User: I have a nanobody against the BRCT domain-containing protein from unclassified Peniophora, and I want to know which changes improve it. The sequence I have for the target may be only one domain of it.
Target: MGRGTISVRSQAGSMPKTYAATSKHGAKAEGKSKLRDQLEAAGGTVTRTIRDGFVVEMSRVQRSVFMRDHPDTHLADLAVEGV
Starting nanobody: QVQLVESGGGLVQAGGSLRLSCAVSGRTSSISSMGWFRQAPGKEREFVATIFVSDGLKLYADSVKGRFTISRDTAKNMVFLQMNSLKIEDTALYYCAVAVGGADAGGVNPSGYDYWGQGTQVTVSS

The predicted pose of the binder on its target:
Amino acid sequence: MGRGTISVRSQAGSMPKTYAATSKHGAKAEGKSKLRDQLEAAGGTVTRTIRDGFVVEMSRVQRSVFMRDHPDTHLADLAVEGV
Amino acid sequence: QVQLVESGGGLVQAGGSLRLSCAVSGRTSSISSMGWFRQAPGKEREFVATIFVSDGLKLYADSVKGRFTISRDTAKNMVFLQMNSLKIEDTALYYCAVAVGGADAGGVNPSGYDYWGQGTQVTVSS
């Protein structure tokens, strides 16, 4: 039951931002599938596949926690246009 | 066998504009994305912008958002980078790159790209 979850609006960094999530493991099909699962489990929304990872939406807090837990994954700030 | 030749670099004052061009030749039918990277002295090559051939989606580094625009001319196999509101920190050697293969080839890391140009120097002065 998710009733113990604090409102996202009360947390710093709750506004979603777009990142490129990449790692050397994400260039292979198995590593890419694992990375997608990790991003989604962390609350990220995957919006596009790229060669070594994904374009993902996360809050700044979600990004910080993800990078702490997954030090081999880089989350670079992105701007997206056209889709 | 894809060849890339960049042009349009030069010296420009801060706040100015430049337009870079990349002429792409050879086996161009398998190109999935085309992009721009830059490298300042003592730094790693960094992502600037990419455009995907299949749907025209454009990705930009956050640092160039709203100032740089990537575009392509499909009839001439050219890709462009319009650089406005240039800053001293934009000074770098700018490289054109292409990725071949699947629709999602390329991305934001140099390892995602298969062919590279020689680079064109952009120098922004105060």
């Amino acid at each position: 039951m998710g009733r113990g979850t604090i409102s996202v609006r009360s947390q710093a960094g709750s506004m979603p931002k777009t990142y490129a999530a990449t790692s050397k493991h994400g260039a292979k099909a198995e590593g890419k599938s694992k990375l997608r699962d990790q991003l989604e489990a962390a609350g990220g929304t995957v919006t596009r596949t790229i060669r070594d990872g994904f374009v993902v939406e996360m809050s700044r807090v979600q990004r910080s926690v993800f990078m702490r837990d997954h030090p081999d994954t880089h989350l670079a700030d992105l701007a997206v246009e056209g889709v | 066998q894809v060849q890339l030749v960049e042009s349009g670099g030069g010296l420009v004052q801060a706040g100015g504009s430049l337009r870079l061009s990349c002429a792409v030749s050879g086996r161009t039918s398998s190109i999935s994305s085309m992009g721009w990277f830059r490298q300042a002295p003592g730094k790693e090559r960094e992502f600037v912008a990419t455009i995907f051939v299949s749907d025209g989606l454009k990705l930009y580094a956050d640092s160039v958002k709203g100032r740089f625009t990537i575009s392509r001319d499909t009839a001439k196999n050219m890709v462009f980078l319009q650089m406005n509101s240039l800053k001293i920190e934009d000074t770098a050697l700018y490289y054109c790159a292409v990725a071949v293969g699947g629709a999602d080839a390329g991305g934001v890391n140099p390892s995602g790209y298969d062919y590279w140009g020689q680079g064109t120097q952009v120098t922004v002065s105060s």
How does the starting design sit?

Expert: Everything here, poses and outcomes alike, is computed; nothing has been measured in a laboratory. In the model, CDR2 and the nearby framework lie along a target strand. The binder's K58 and Y60 pair with target E81 and A79 through their backbones, while L57 and L59 reach the greasy residues V55, L78 and V80. F52 rests against target R48, and D55 forms a salt bridge with it. CDR3 gathers around target R51: several backbone hydrogen bonds end there, along with a salt bridge from D114. N109 hydrogen-bonds to target T22 and D52.

User: That is the reference, then. CDR3 has a small alanine near R51. What does A105V do?

Expert: It is expected to bind about as well as the reference, which stays unchanged. A105 only grazes target R51, and V105 has equally light contact with T49, I50 and R51. Nearby, V108 gains contact with target L78 while N109 loses its hydrogen bond to D52. The extra greasy bulk probably finds too little to rest against.

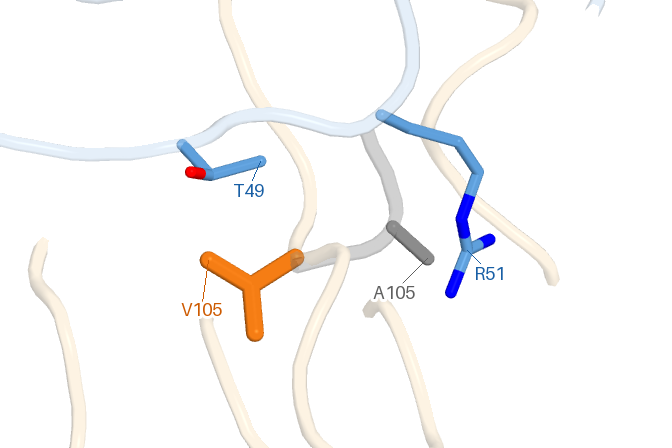
A105V in close-up, with the old side chain in gray, the new one in orange and target residues T49 and R51 in blue. The close-ups each come from a single predicted structure, whose polar contacts are dashed; the discussion ignores those that don't recur across predictions.

User: What about K58W, in the middle of CDR2?

Expert: This variant is expected to be a much weaker binder, so K58 stays. In the reference, K58 lies against target E81 and pairs with it backbone to backbone. The model cannot place W58 with confidence, so its contacts are unknown. One likely factor is the loss of a positive charge beside an acidic residue.

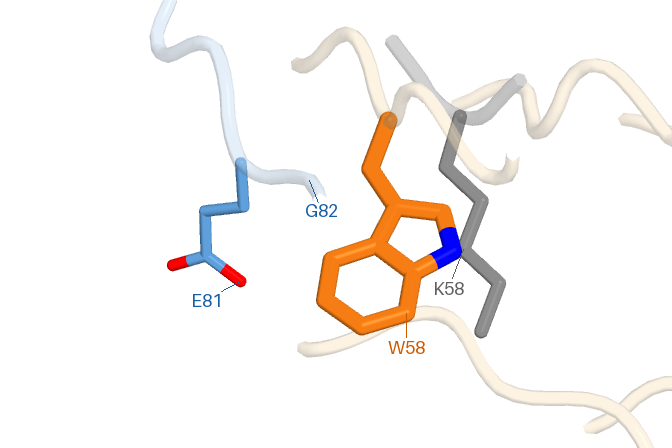
K58W in close-up, with target residues E81 and G82.

User: And D104W, in CDR3?

Expert: It is expected to be a weaker binder, and the reference keeps D104. The listed contacts don't explain this: W104 still touches target T49 and keeps the backbone pairing with R51, just as D104 does. Tryptophan's sheer size may be the problem.

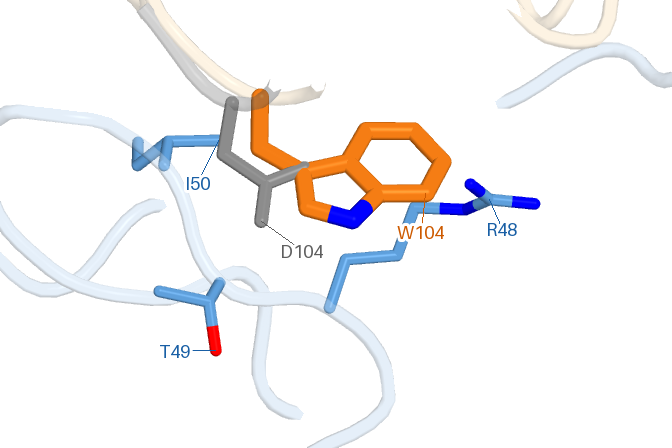
D104W in close-up, with target residues R48, T49 and I50.

User: Back to position 105, this time going smaller: A105G?

Expert: This variant is expected to be a stronger binder, and it becomes the reference. A105 merely brushes target R51, whereas G105 pairs with it through the backbone. F52 also gains contact with target I50. There are costs: D104 gives up its own backbone bond to R51, and L59 loses L78. Glycine's flexibility may help the loop settle against R51.

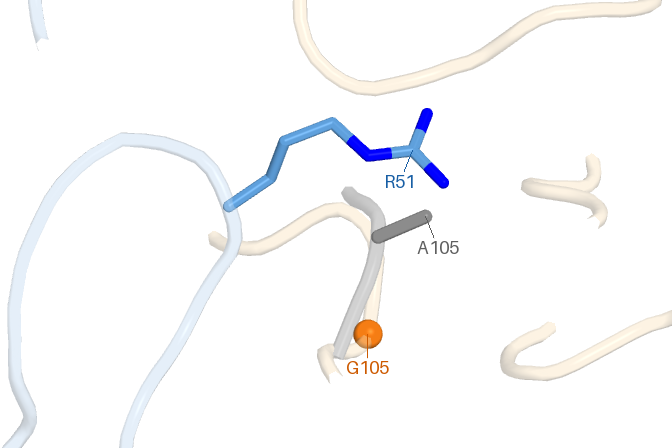
A105G in close-up, with target residue R51.

User: With G105 in place, could S32D in CDR1 exploit the positive charge of R51?

Expert: It is expected to bind about as well as the reference, so S32 remains. The charges are opposite, but D32 touches target R51 as lightly as S32 does, and no salt bridge appears. L59 regains target L78 and D104 now touches R51, neither of which shifts the prediction.

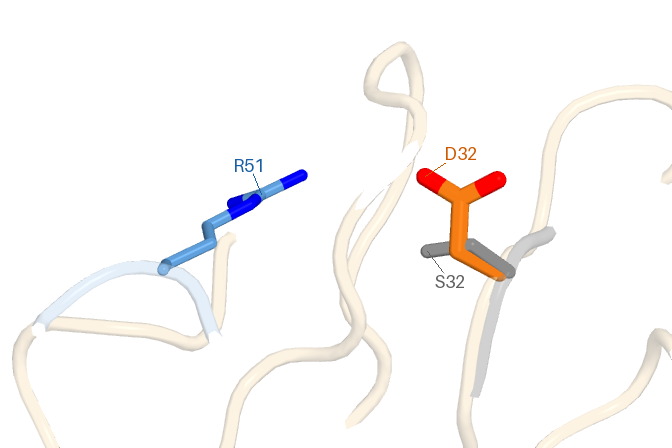
S32D in close-up, with target residue R51.

User: A99S, at the start of CDR3, is another small change near R51. Does it matter?

Expert: Hardly: the variant is expected to perform on a par with the reference, which is kept. Both A99 and S99 make only slight contact with target R51. L59 swaps target V55 for L78. A single added hydroxyl at the edge of the contact seems to have little to work with.

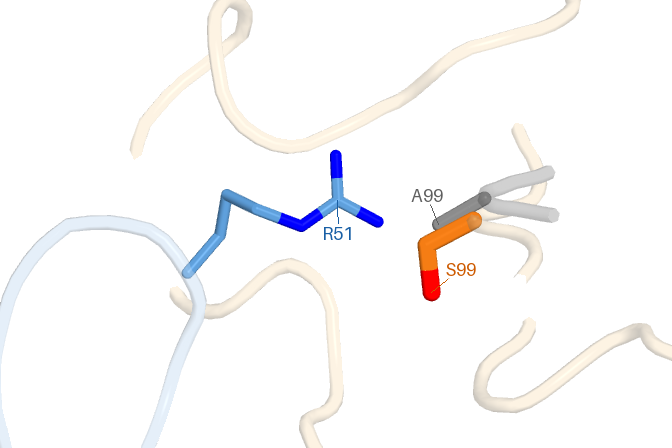
A99S in close-up, with target residue R51.

User: Now three changes at once: S32A, F52L and G101S.

Expert: Together they are expected to make a much weaker binder, and none is carried forward. F52 touches target R48 and I50; L52 keeps only R48. A32 loses the light contact with R51, while S101 keeps its backbone hydrogen bond there. Elsewhere, the salt bridge from D104 to target K32 disappears, as do F47's contact with L78 and L59's with V55. L59 gains L78 and S111 gains a hydrogen bond to D52. Lost greasy contact may contribute, but the trio can't be separated here.

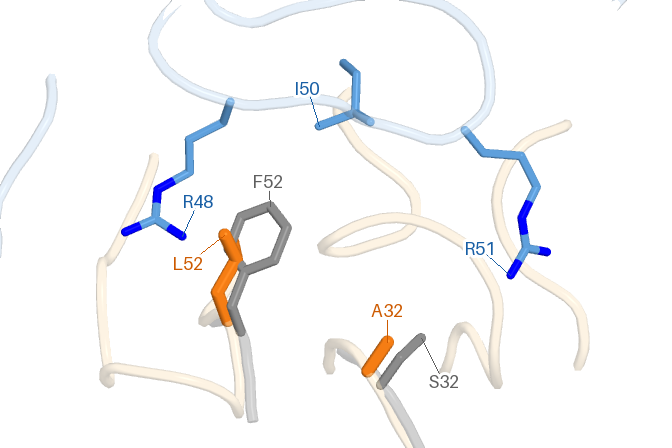
F52L and S32A in close-up, with target residues R48, I50 and R51.

User: What happens with G112S, late in CDR3?

Expert: This one is expected to be a stronger binder, so the reference now carries G105 and S112. G112 offers target R51 a backbone hydrogen bond; S112 keeps it and adds side-chain contact with R51 and D52. The backbones of V108 and N109 also gain hydrogen bonds to D52. L59 gains L78, and F47 loses it. A small polar side chain plausibly suits this charged pair.

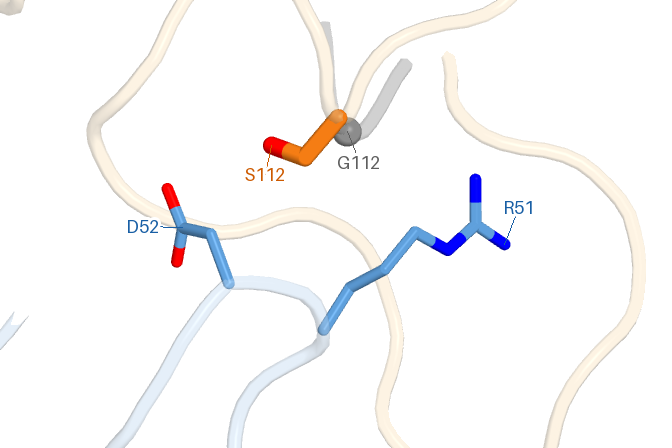
G112S in close-up, with target residues R51 and D52.

User: Another set of three: L57H, L59M and G105E.

Expert: The combination is expected to be a much weaker binder, and the reference stands. H57 gives up target V80 but hydrogen-bonds to the backbone of E81. M59 holds only V80, where L59 also touches V55 and L78. E105 forms a salt bridge with target R51, yet the backbone pairing of G105 is gone. Y60 also loses its hydrogen bond to E81, and F52 loses I50. Reduced greasy contact could outweigh the new polar bonds, but no single change can be blamed.

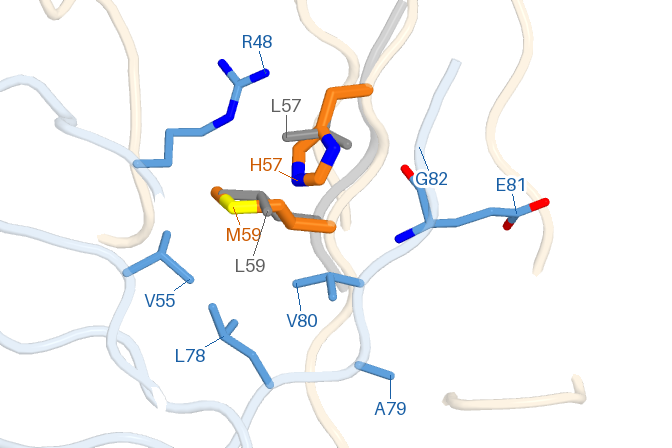
L57H and L59M in close-up, with target residues R48, V55, L78, A79, V80, E81 and G82.

User: D104 faces a lysine on the target. Does D104Q, which removes the charge, change anything?

Expert: The prediction is essentially level with the reference, and D104 stays. D104 makes a salt bridge with target K32; Q104 replaces it with a hydrogen bond and still touches T49 and I50. A polar side chain of moderate size seems to be enough here, charged or not.

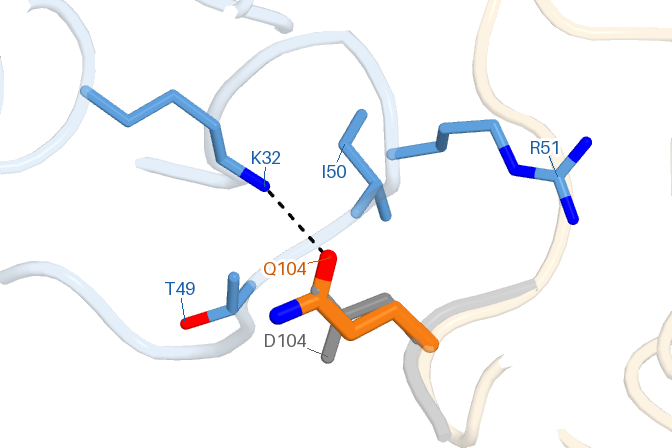
D104Q in close-up, with target residues K32, T49, I50 and R51.

User: F52 sits against R48 and I50. How does the larger F52W do?

Expert: It is expected to be a much weaker binder, so F52 is retained. W52 touches the same two target residues, so its own contacts don't explain the drop. Around it, the backbone pairing with R51 passes from G105 to G106, and S112 trades its contact with D52 for a hydrogen bond. The larger ring system may simply crowd the site.

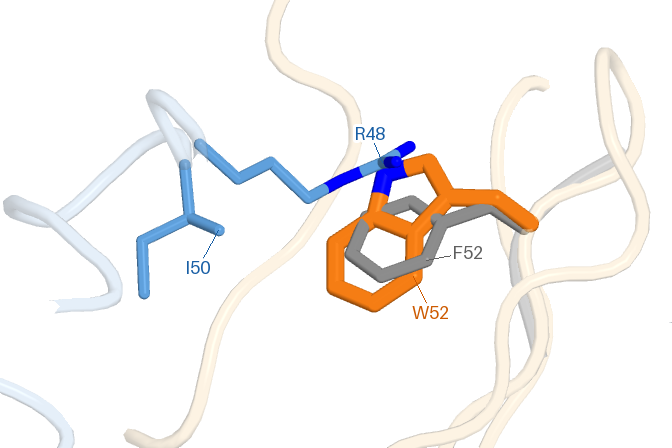
F52W in close-up, with target residues R48 and I50.

User: L59I keeps the side chain greasy and about the same size. What is its outcome?

Expert: This variant is expected to be a weaker binder, and L59 stays. I59 still meets target L78 and V80 but loses V55, and D104 loses its salt bridge with K32. Being greasy is apparently not enough; the side chain's shape may matter too.

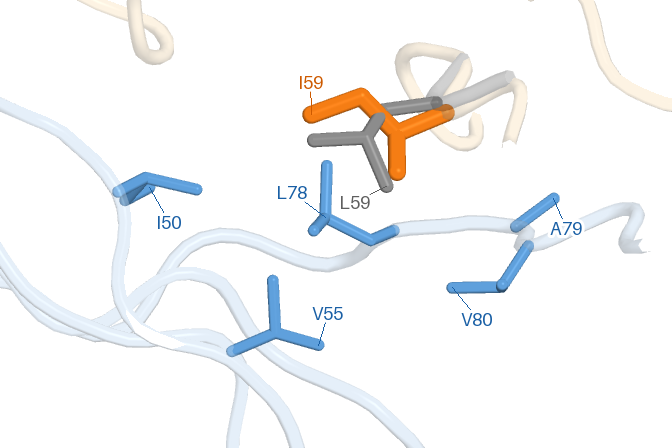
L59I in close-up, with target residues I50, V55, L78, A79 and V80.

User: Position 52 again, now cut down to a stub: F52A?

Expert: It is expected to be a weaker binder, so the reference keeps F52. A52 has no steady contact with the target, where F52 touches R48 and I50. S32 gains a hydrogen bond to R51, F47 gains L78, and L59 exchanges V55 for I50, but these gains don't make up the difference. Alanine is probably too small to fill the space.

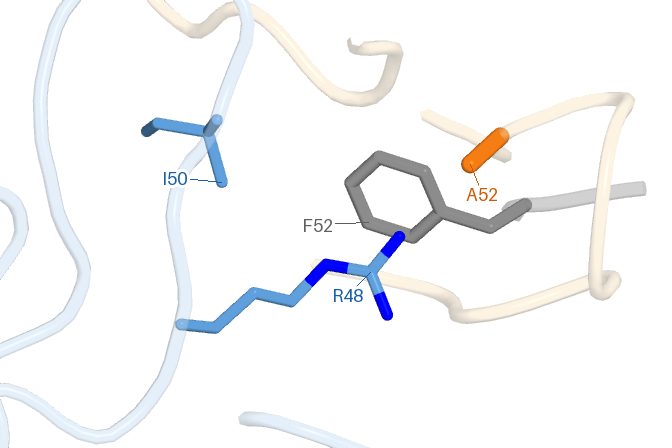
F52A in close-up, with target residues R48 and I50.

User: Three more together: D55R, G101Q and N109L.

Expert: As a set they are expected to make a stronger binder, and all three join the reference. R55 gives up a salt bridge and sits near the like-charged target R48, but its side chain hydrogen-bonds to the backbone of T49. Q101 keeps the backbone bond to R51. L109 loses N109's side-chain hydrogen bond to D52, keeps the backbone one, and adds contact with T22. G106 also pairs with R51, and S112 hydrogen-bonds to D52. Some CDR2 contacts go: F52 with R48, L57 with V80, L59 with V55. The gain belongs to the set, since no variant isolates its source.

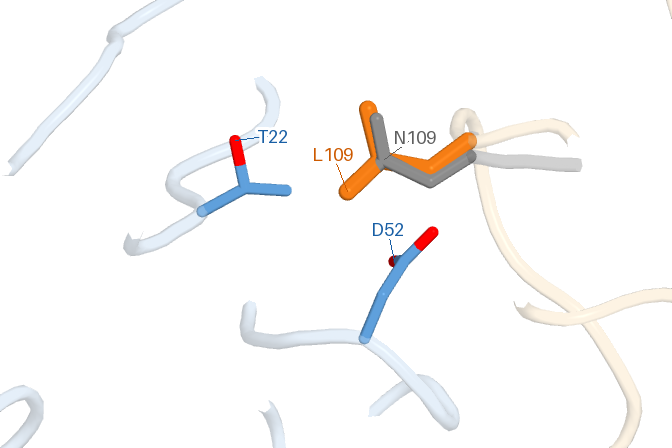
N109L in close-up, with target residues T22 and D52.

User: On that new reference, what does L59H do?

Expert: It is expected to be a much weaker binder, and L59 remains. H59 still touches target L78 and V80, but a more polar ring probably suits this greasy patch poorly. Bonds elsewhere vanish as well: R55 to the backbone of T49, G56 with V83, and G105 to R51.

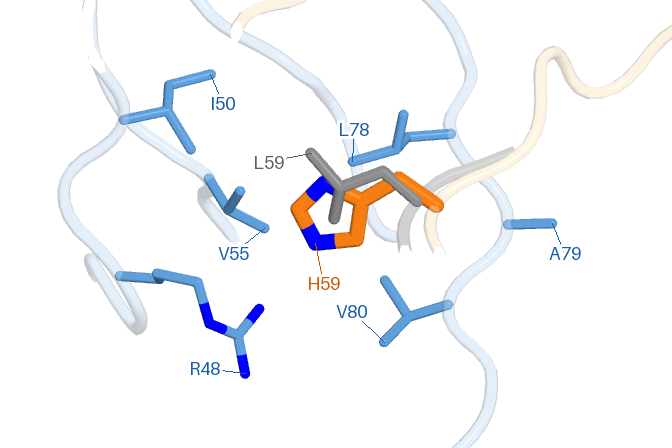
L59H in close-up, with target residues R48, I50, V55, L78, A79 and V80.

User: And L109Y, which could add a hydrogen bond?

Expert: The bond appears, to target T22, yet this variant is expected to be a much weaker binder; L109 stays. Y109 also keeps its contacts with T22 and D52. The losses are elsewhere: G56 with V83, G106 with R51, and S112's contact with D52. The bulkier ring may disturb the surrounding fit.

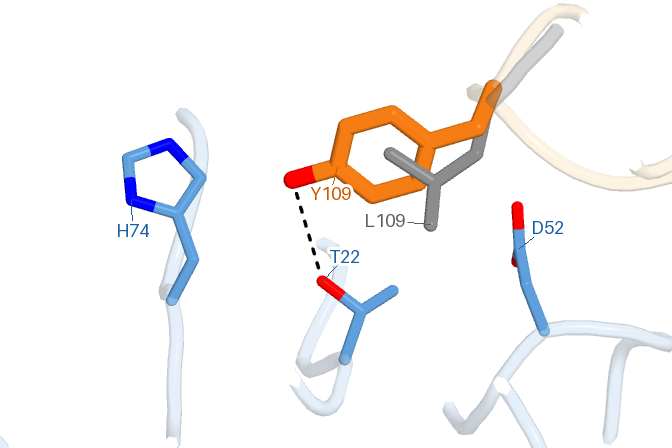
L109Y in close-up, with target residues T22, D52 and H74.

User: Which design is best overall, and what should I learn from it?

Expert: The best is the reference as it now stands, with D55R, G101Q, A105G, N109L and G112S. It is expected to be a much stronger binder than the starting design.
Best design: QVQLVESGGGLVQAGGSLRLSCAVSGRTSSISSMGWFRQAPGKEREFVATIFVSRGLKLYADSVKGRFTISRDTAKNMVFLQMNSLKIEDTALYYCAVAVQGADGGGVLPSSYDYWGQGTQVTVSS

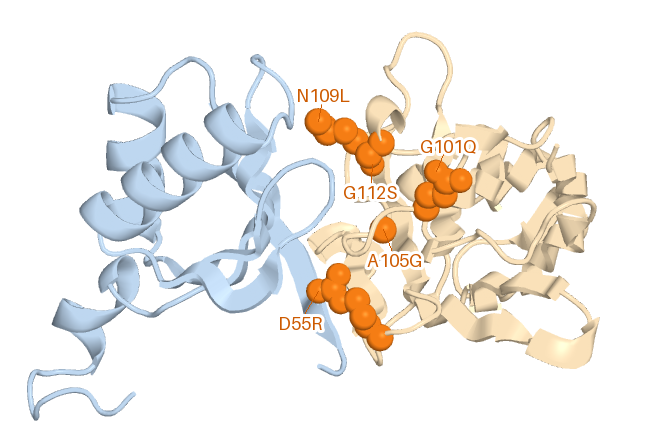
The whole complex, with the target in pale blue, the nanobody in pale orange and the side chains that differ from the start as orange spheres.

Along the target strand from D77 to E81, the predictions favor leucine at binder position 59: isoleucine and histidine each do worse alone, and methionine does so within a set. Keep K58 beside the acidic E81, where tryptophan fares badly. At 52, phenylalanine beats both larger tryptophan and smaller alanine, though those tests predate the D55R set, in which F52 loses its contact with R48.

Around target R51 and D52, CDR3 works largely through its backbone. Glycine is favored at 105 and a small polar serine at 112. Position 104 accepts aspartate or glutamine near K32, but not bulky tryptophan. Leucine at 109 is preferred to tyrosine; its advantage over asparagine, like the value of R55 and Q101, rests on a combined result. Changes at the lightly touching positions 32 and 99 offer little on their own. Above all, avoid oversized rings in these tight spots and polar replacements in the greasy patch, and don't assume that one new hydrogen bond or salt bridge will pay for a disturbed fit.